# Designing a nanobody against Immunity protein 53

The target is Immunity protein 53 from Micromonosporaceae, or possibly one domain of it: MGWDECLTELLVQLGDHDLVAMVKMDGERERGRWTVLVSGKPLDGEFVRWDGDDLDAGLSLVLTKLQERVPGLLD

The starting binder is a 122-residue nanobody: QVQLVESGGGLVQPGGSLRLSCAASGFRVILNTMGWYRQAPGKQRELVARFGIASGISYADSVKGRFTISGDNAKNTVYLQMNSLKPEDTAVYYCNAGIPSEDDEDVIYDYWGQGTQVTVSS

In silico complex, binder last:
């Protein structure tokens, strides 16, 4: 994944690993307005979820957990 | 055991170019917020270029069009290509990583390298 590429390319790469990914902005909330949720076959019915206000940090945390479960992700 | 090591600074004439490198260990650069900052004598440290997974790449107005942040995932290294250098760019340049705590997700740890001096003079 390139450094000048957008969030869209990240989501496509997750999909290429049979993951189901959602990034949601809830404008009605005062805090924790972003949600990152990832599921799919490689996670065997489990999911990784993060809610917060710093999407860069949230994606970092989620991807770190996914790498532990899905080897080779983002290689 | 997070470590950031800058290199590539030096003395250059106005209009010249330099490429700075930041070799990282203990974390993956692509997964975290990375940035280049600079501090000139008597001035506050200021952001020059930043990468975030969602927010993308951004630059200080003073360097737009002249500087480019990039990375090499295989080498776990971040670069700052500096073109059309001016005396005003003279500073110590620092690499920064913002890494969220896995234990307390509200906490972001900032890690800094030692800095590398860039001097632009005729």
């Amino acid at each position: 994944m390139g450094w000048d590429e957008c969030l869209t390319e990240l989501l496509v790469q997750l999909g290429d690993h049979d993951l189901v990914a959602m990034v949601k902005m809830d404008g009605e909330r005062e805090r924790g307005r972003w949600t990152v949720l990832v599921s799919g076959k490689p996670l065997d019915g489990e999911f990784v979820r993060w809610d917060g206000d710093d999407l860069d940090a949230g994606l970092s945390l989620v991807l770190t957990k996914l790498q532990e479960r899905v080897p080779g992700l983002l290689d | 055991q997070v470590q950031l090591v800058e290199s590539g600074g030096g003395l250059v004439q106005p209009g010249g170019s330099l490429r700075l490198s930041c070799a990282a260990s203990g974390f993956r650069v692509i997964l975290n917020t990375m940035g280049w900052y600079r501090q000139a004598p008597g001035k506050q440290r200021e952001l020059v270029a930043r990468f975030g997974i969602a927010s993308g790449i951004s630059y200080a107005d003073s360097v737009k069009g002249r500087f480019t942040i990039s990375g090499d995932n295989a080498k776990n290294t971040v670069y700052l290509q500096m073109n059309s250098l001016k005396p005003e760019d003279t500073a110590v340049y620092y690499c920064n990583a913002g890494i969220p705590s896995e234990d307390d997700e509200d906490v972001i740890y900032d890690y800094w390298g030692q800095g590398t001096q860039v001097t632009v003079s005729s």

The site is largely helical, centring on target residues Leu55 to Glu68, with further surface near Trp3 at one end of the chain and Leu74 at the other. Nanobody residues are numbered sequentially, and CDR1 to CDR3 are its binding loops. All structures and effects on binding come from computer prediction, not experiment.

## Mutant 1

Problem: Does Ala54Tyr (CDR2) with Pro100Val (CDR3) favour or disfavour binding?

Solution: The pair is predicted to do neither. Tyr54 keeps alanine's contact with target Leu55 and backbone hydrogen bond to Asp56, and also reaches Leu7 and Trp34. Val100 retains proline's contacts with target Ala57 and Leu61 but loses Ser60. Gain and loss may cancel, and the starting design stays.

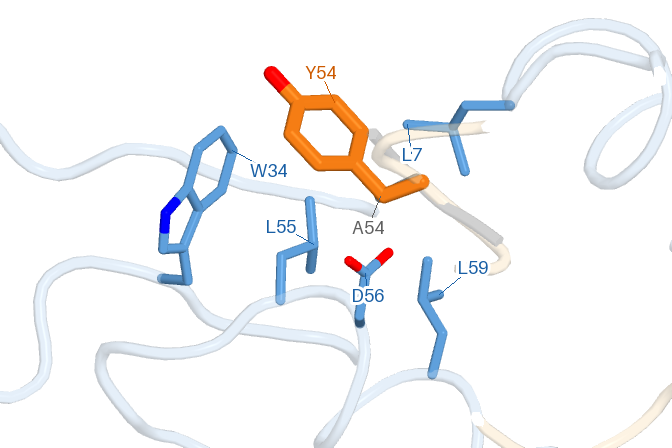
Ala54Tyr near target Leu7, Trp34, Leu55 and Asp56, with the old side chain gray, the new one orange and target residues blue. The close-ups each come from a single predicted structure, whose polar contacts are dashed; only those that persist from model to model count as bonds in the text.

## Mutant 2

Problem: Does Arg28Ile (CDR1) with Ile53Pro (CDR2) lose or gain affinity against the best design so far?

Solution: Predicted affinity is about unchanged. Position 28 trades hydrogen bonds to target Gln67 and the Leu74 backbone for nonpolar contact with Leu74. Position 53 gives up target Leu10, Leu59 and its backbone hydrogen bond to Asp56, which proline merely rests against. The contacts do not explain why this costs so little.

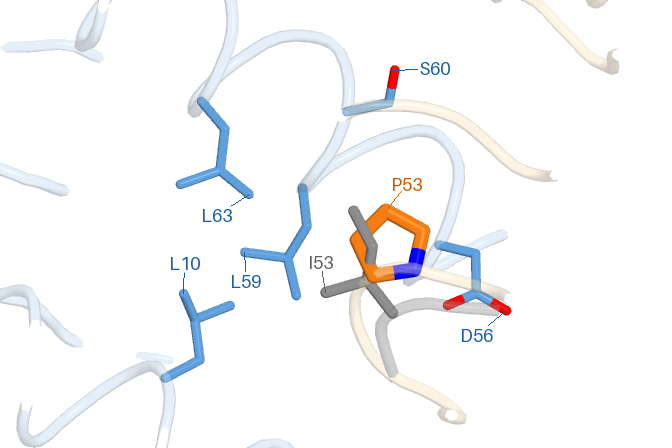
Ile53Pro near target Leu10, Asp56 and Leu59.

## Mutant 3

Problem: Is Gly52Glu (CDR2) a stronger or weaker binder than the best design so far?

Solution: A weaker one, by prediction. Glycine only grazes target Asp56, whereas glutamate presses a like charge against it, and binder Arg50 loses its salt bridge to that aspartate. Repulsion, crowding or both could be responsible.

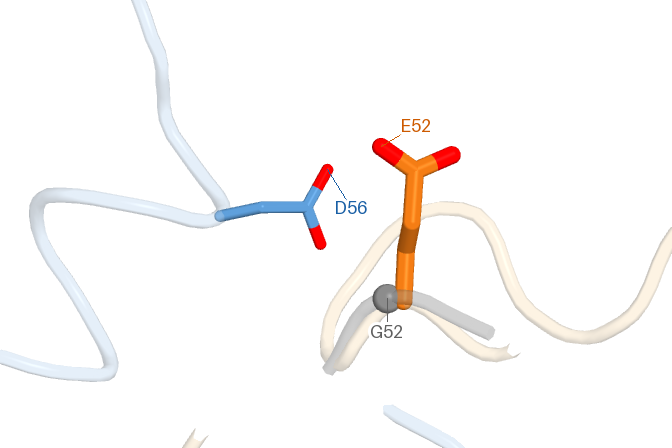
Gly52Glu beside target Asp56.

## Mutant 4

Problem: Comment on whether Phe51Leu (CDR2) favours or disfavours binding.

Solution: In the model it does neither. Leucine lies against target Trp3 as phenylalanine did, so an aromatic ring seems unnecessary. Binder Ile30 and framework Asn73 shift from the target's N-terminus to Leu74.

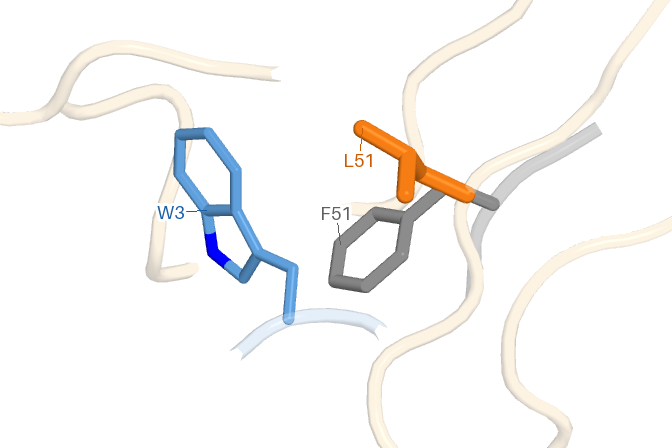
Phe51Leu beside target Trp3.

## Mutant 5

Problem: Does Gly52Leu lose or gain affinity?

Solution: It is predicted to lose affinity. Leucine presses on target Asp56, and binder Arg50 again loses its salt bridge there, as does Glu105 with target Lys65. Since leucine is uncharged, lack of room is the likelier explanation shared with Gly52Glu.

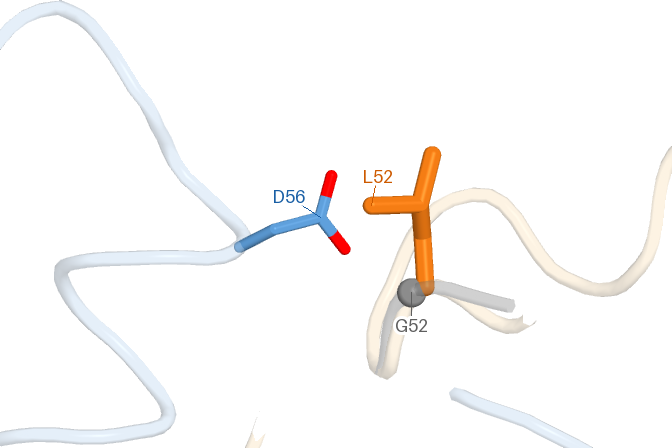
Gly52Leu beside target Asp56.

## Mutant 6

Problem: Which better describes Ala54Met, a stronger binder or a weaker one?

Solution: A far weaker one, as modelled. Alanine touches target Leu55 and hydrogen-bonds to Asp56 through its backbone. With methionine the model finds no reliable arrangement of the complex, so contacts cannot explain the loss.

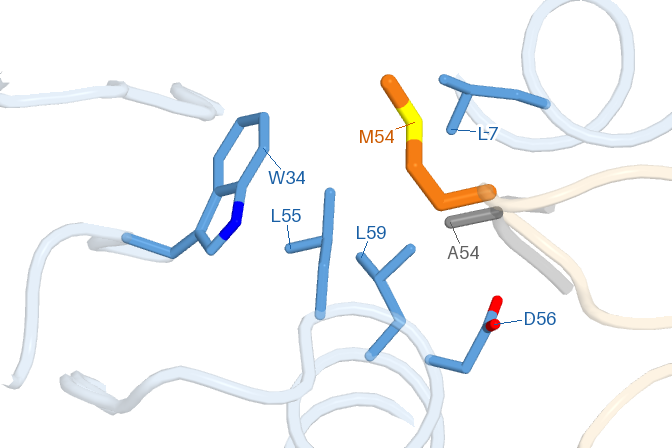
Ala54Met near target Leu7, Trp34, Leu55 and Asp56.

## Mutant 7

Problem: Does Ala54Gln favour or disfavour binding?

Solution: It strongly disfavours predicted binding, and the binder's placement is again uncertain. Long, flexible side chains may suit alanine's spot beside target Leu55 poorly. Size alone is an unlikely cause, because tyrosine is tolerated in mutant 1.

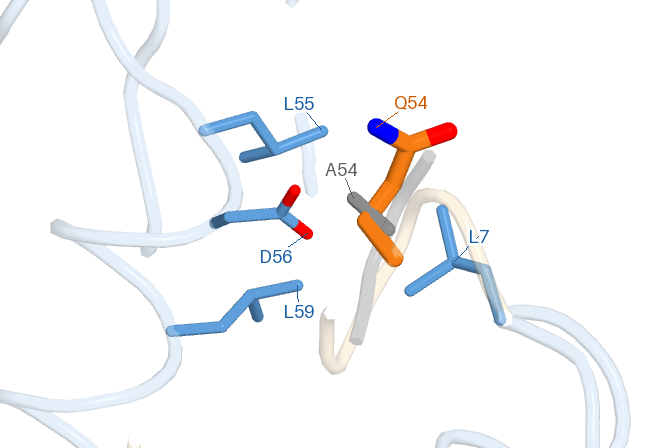
Ala54Gln near target Leu7, Leu55 and Asp56.

## Mutant 8

Problem: Is affinity lost or gained with Ile53Thr?

Solution: Neither, according to the prediction. Threonine gives up isoleucine's contacts with target Leu10 and Leu59, keeps the backbone hydrogen bond to Asp56 and adds a bond to that residue's backbone. Polar contact may offset the lost packing.

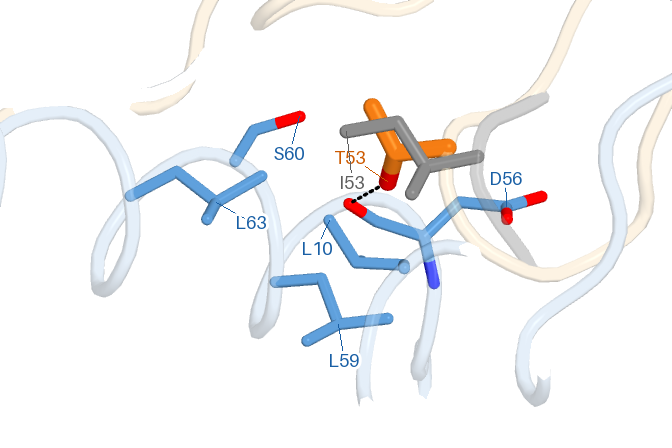
Ile53Thr near target Leu10, Asp56 and Leu59.

## Mutant 9

Problem: Is Ser55Val (CDR2) stronger or weaker than the best design so far?

Solution: It is expected to be weaker. Serine hydrogen-bonds to target Asp56 through both backbone and side chain. Valine, lacking a hydroxyl, hardly reaches it, and binder Arg50's salt bridge also disappears. The aspartate probably needs these polar partners.

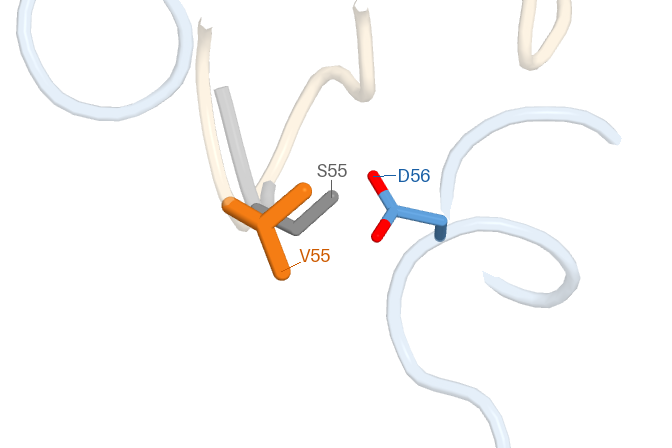
Ser55Val beside target Asp56.

## Mutant 10

Problem: Comment on whether Phe51Arg favours or disfavours binding.

Solution: It favours predicted binding and becomes the best design so far. Arginine keeps phenylalanine's contact with target Trp3 and adds a hydrogen bond to its backbone, while binder Ile108 gains contact with target Leu61. A long side chain with a polar tip can both pack and donate hydrogen bonds, which may be its advantage over phenylalanine and leucine.

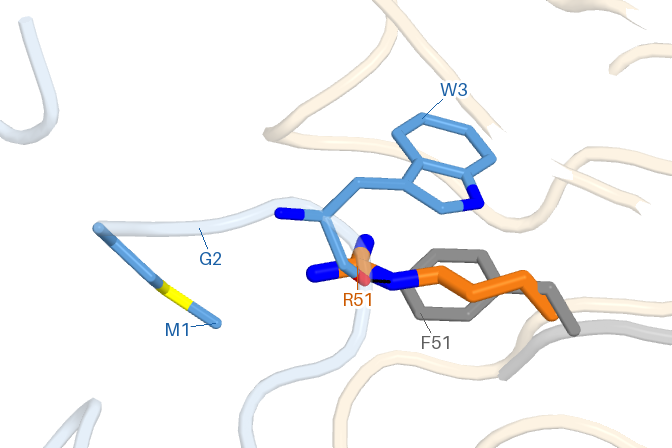
Phe51Arg near target Met1, Gly2 and Trp3.

## Mutant 11

Problem: Does Ala54Leu with Val107Ile (CDR3) lose or gain affinity?

Solution: The predicted loss is large. Leu54 keeps alanine's contacts and adds target Leu7 and Leu59, while position 107 loses its faint touch on Leu61. Binder Arg28 loses its bonds to target Leu73, Leu74 and Asp75. Earlier results make position 54 the suspect, but the two mutations are not separated.

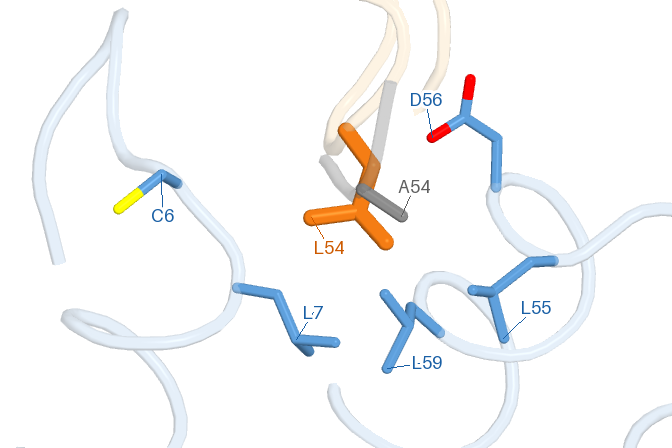
Ala54Leu near target Leu7, Leu55, Asp56 and Leu59.

## Mutant 12

Problem: Does Val29Tyr with Asn32Phe (both CDR1) make a stronger binder or a weaker one?

Solution: A stronger one, by prediction, and both are carried forward alongside Arg51. Position 29 leaves target Trp3 and finds no lasting partner. Phe32 replaces asparagine's hydrogen bond to target Ser60 with packing against it. Covering the helix surface may help, though neither mutation can be credited alone. Arg51's hydrogen bond to Trp3 vanishes, so it appears dispensable.

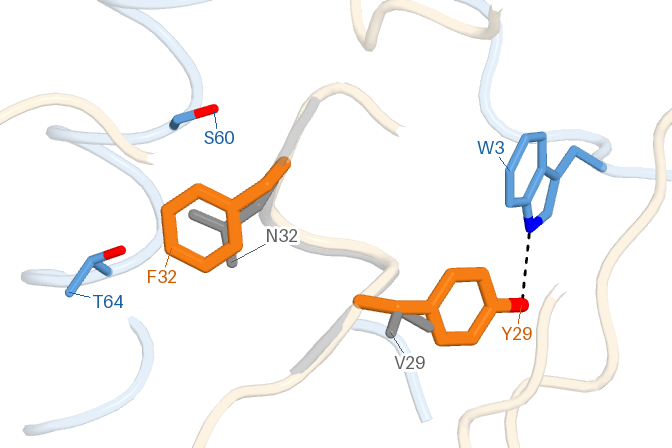
Asn32Phe and Val29Tyr near target Trp3, Ser60 and Thr64.

## Mutant 13

Problem: Does Met34Ile (CDR1) with Pro100Ile favour or disfavour binding?

Solution: The pair strongly disfavours modelled binding. Position 34 has no consistent target contact before or after. Ile100 leaves proline's place on target Ala57, Ser60 and Leu61 and just brushes Asp54. Binder Ile99 takes that place, and Phe32 loses Ser60. This suggests a shifted CDR3, which either mutation could cause, particularly as valine at 100 is tolerated in mutant 1.

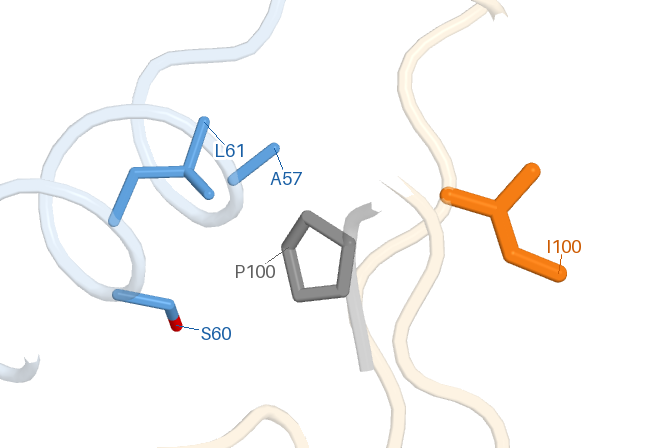
Pro100Ile near target Ala57, Ser60 and Leu61.

## Mutant 14

Problem: Does Leu31Met (CDR1) with Gly98Glu (CDR3) lose or gain affinity?

Solution: It gains predicted affinity and becomes the best design so far. Met31 keeps leucine's backbone hydrogen bond to target Ser60 and contacts with Leu63 and Gln67, and adds Thr64, perhaps because its flexible chain follows the helix better. Position 98 makes no lasting target contact either way, but could act indirectly. Elsewhere, binder Arg51 reaches target Cys6, and Glu105 forms a salt bridge with target Lys65.

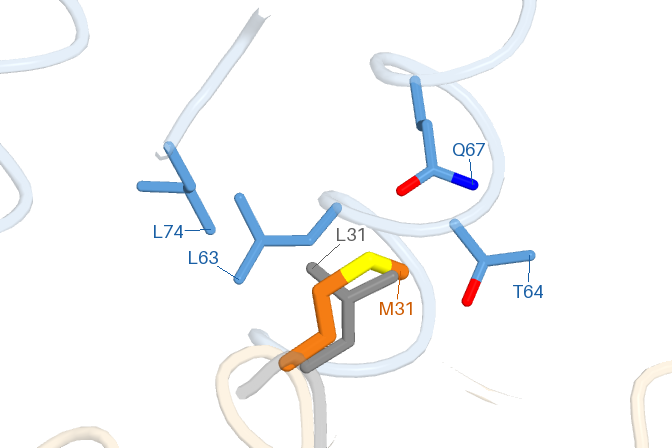
Leu31Met near target Leu63, Thr64 and Gln67.

## Mutant 15

Problem: Is Ile30Leu (CDR1) with Ile53Val stronger or weaker than the best design so far?

Solution: It is computed to be weaker. Val53 preserves isoleucine's contacts with target Asp56 and Leu59. Leu30 largely withdraws from target Leu74, and binder Arg28 loses its bonds to Leu73, Leu74 and Asp75. That points towards position 30, without isolating it.

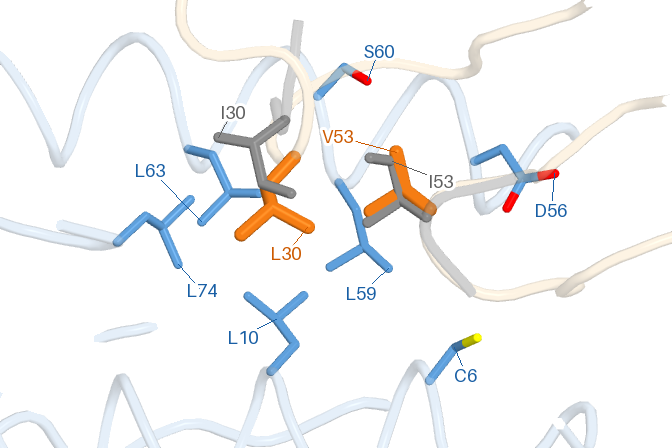
Ile53Val and Ile30Leu near target Asp56, Leu59 and Leu74.

## Mutant 16

Problem: Comment on whether Gly52Leu with Ile53Pro favours or disfavours binding.

Solution: The pair strongly disfavours predicted binding. Leu52 presses against target Asp56, which glycine only grazed. Pro53, having no backbone NH, loses the hydrogen bond to Asp56, and also its contact with Leu59. Proline is tolerated in mutant 2, so crowding at 52 is the likelier cause, perhaps compounded by a stiffer loop.

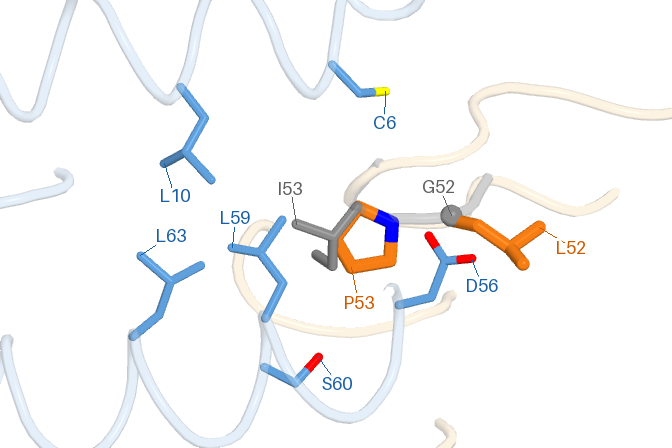
Ile53Pro and Gly52Leu near target Asp56 and Leu59.

## What this target wants

The best design overall is mutant 14, carrying Val29Tyr, Leu31Met, Asn32Phe, Phe51Arg and Gly98Glu. It is predicted to bind far better than the start, with a confidently modelled interface.

Its sequence is: QVQLVESGGGLVQPGGSLRLSCAASGFRYIMFTMGWYRQAPGKQRELVARRGIASGISYADSVKGRFTISGDNAKNTVYLQMNSLKPEDTAVYYCNAEIPSEDDEDVIYDYWGQGTQVTVSS

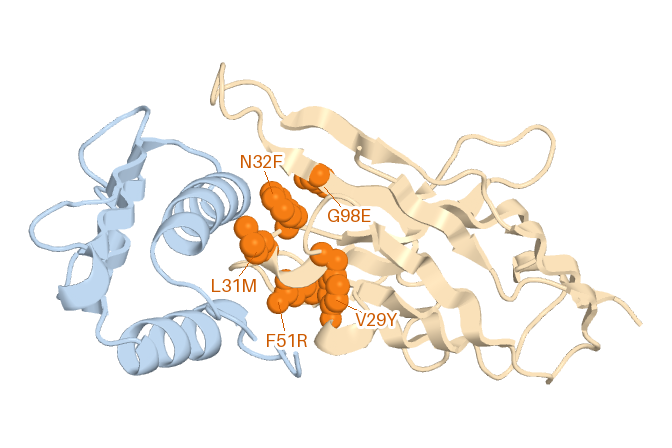
The final complex, with the target pale blue, the binder pale orange and side chains that differ from the start as orange spheres.

The predictions favour a compact CDR2 around target Asp56: Arg50 for the salt bridge, glycine at 52, alanine at 54 and serine's hydroxyl at 55. Position 53 is more forgiving. At 51, beside target Trp3 and Cys6, arginine is preferred to phenylalanine or leucine.

Along the target helix they favour nonpolar cover from binder Met31, Phe32 and Pro100, with acidic Glu105 facing target Lys65. Met31 and Phe32 arrive with Glu98 and Tyr29 respectively, so their individual worth is unknown. Binder Arg28 and Ile30 hold the target's C-terminal loop, although Arg28 is replaced without net cost in one early pair.

The predictions argue against added bulk or negative charge at 52, valine at 55, and methionine, glutamine or probably leucine at 54, as well as changes that displace CDR3 from the helix.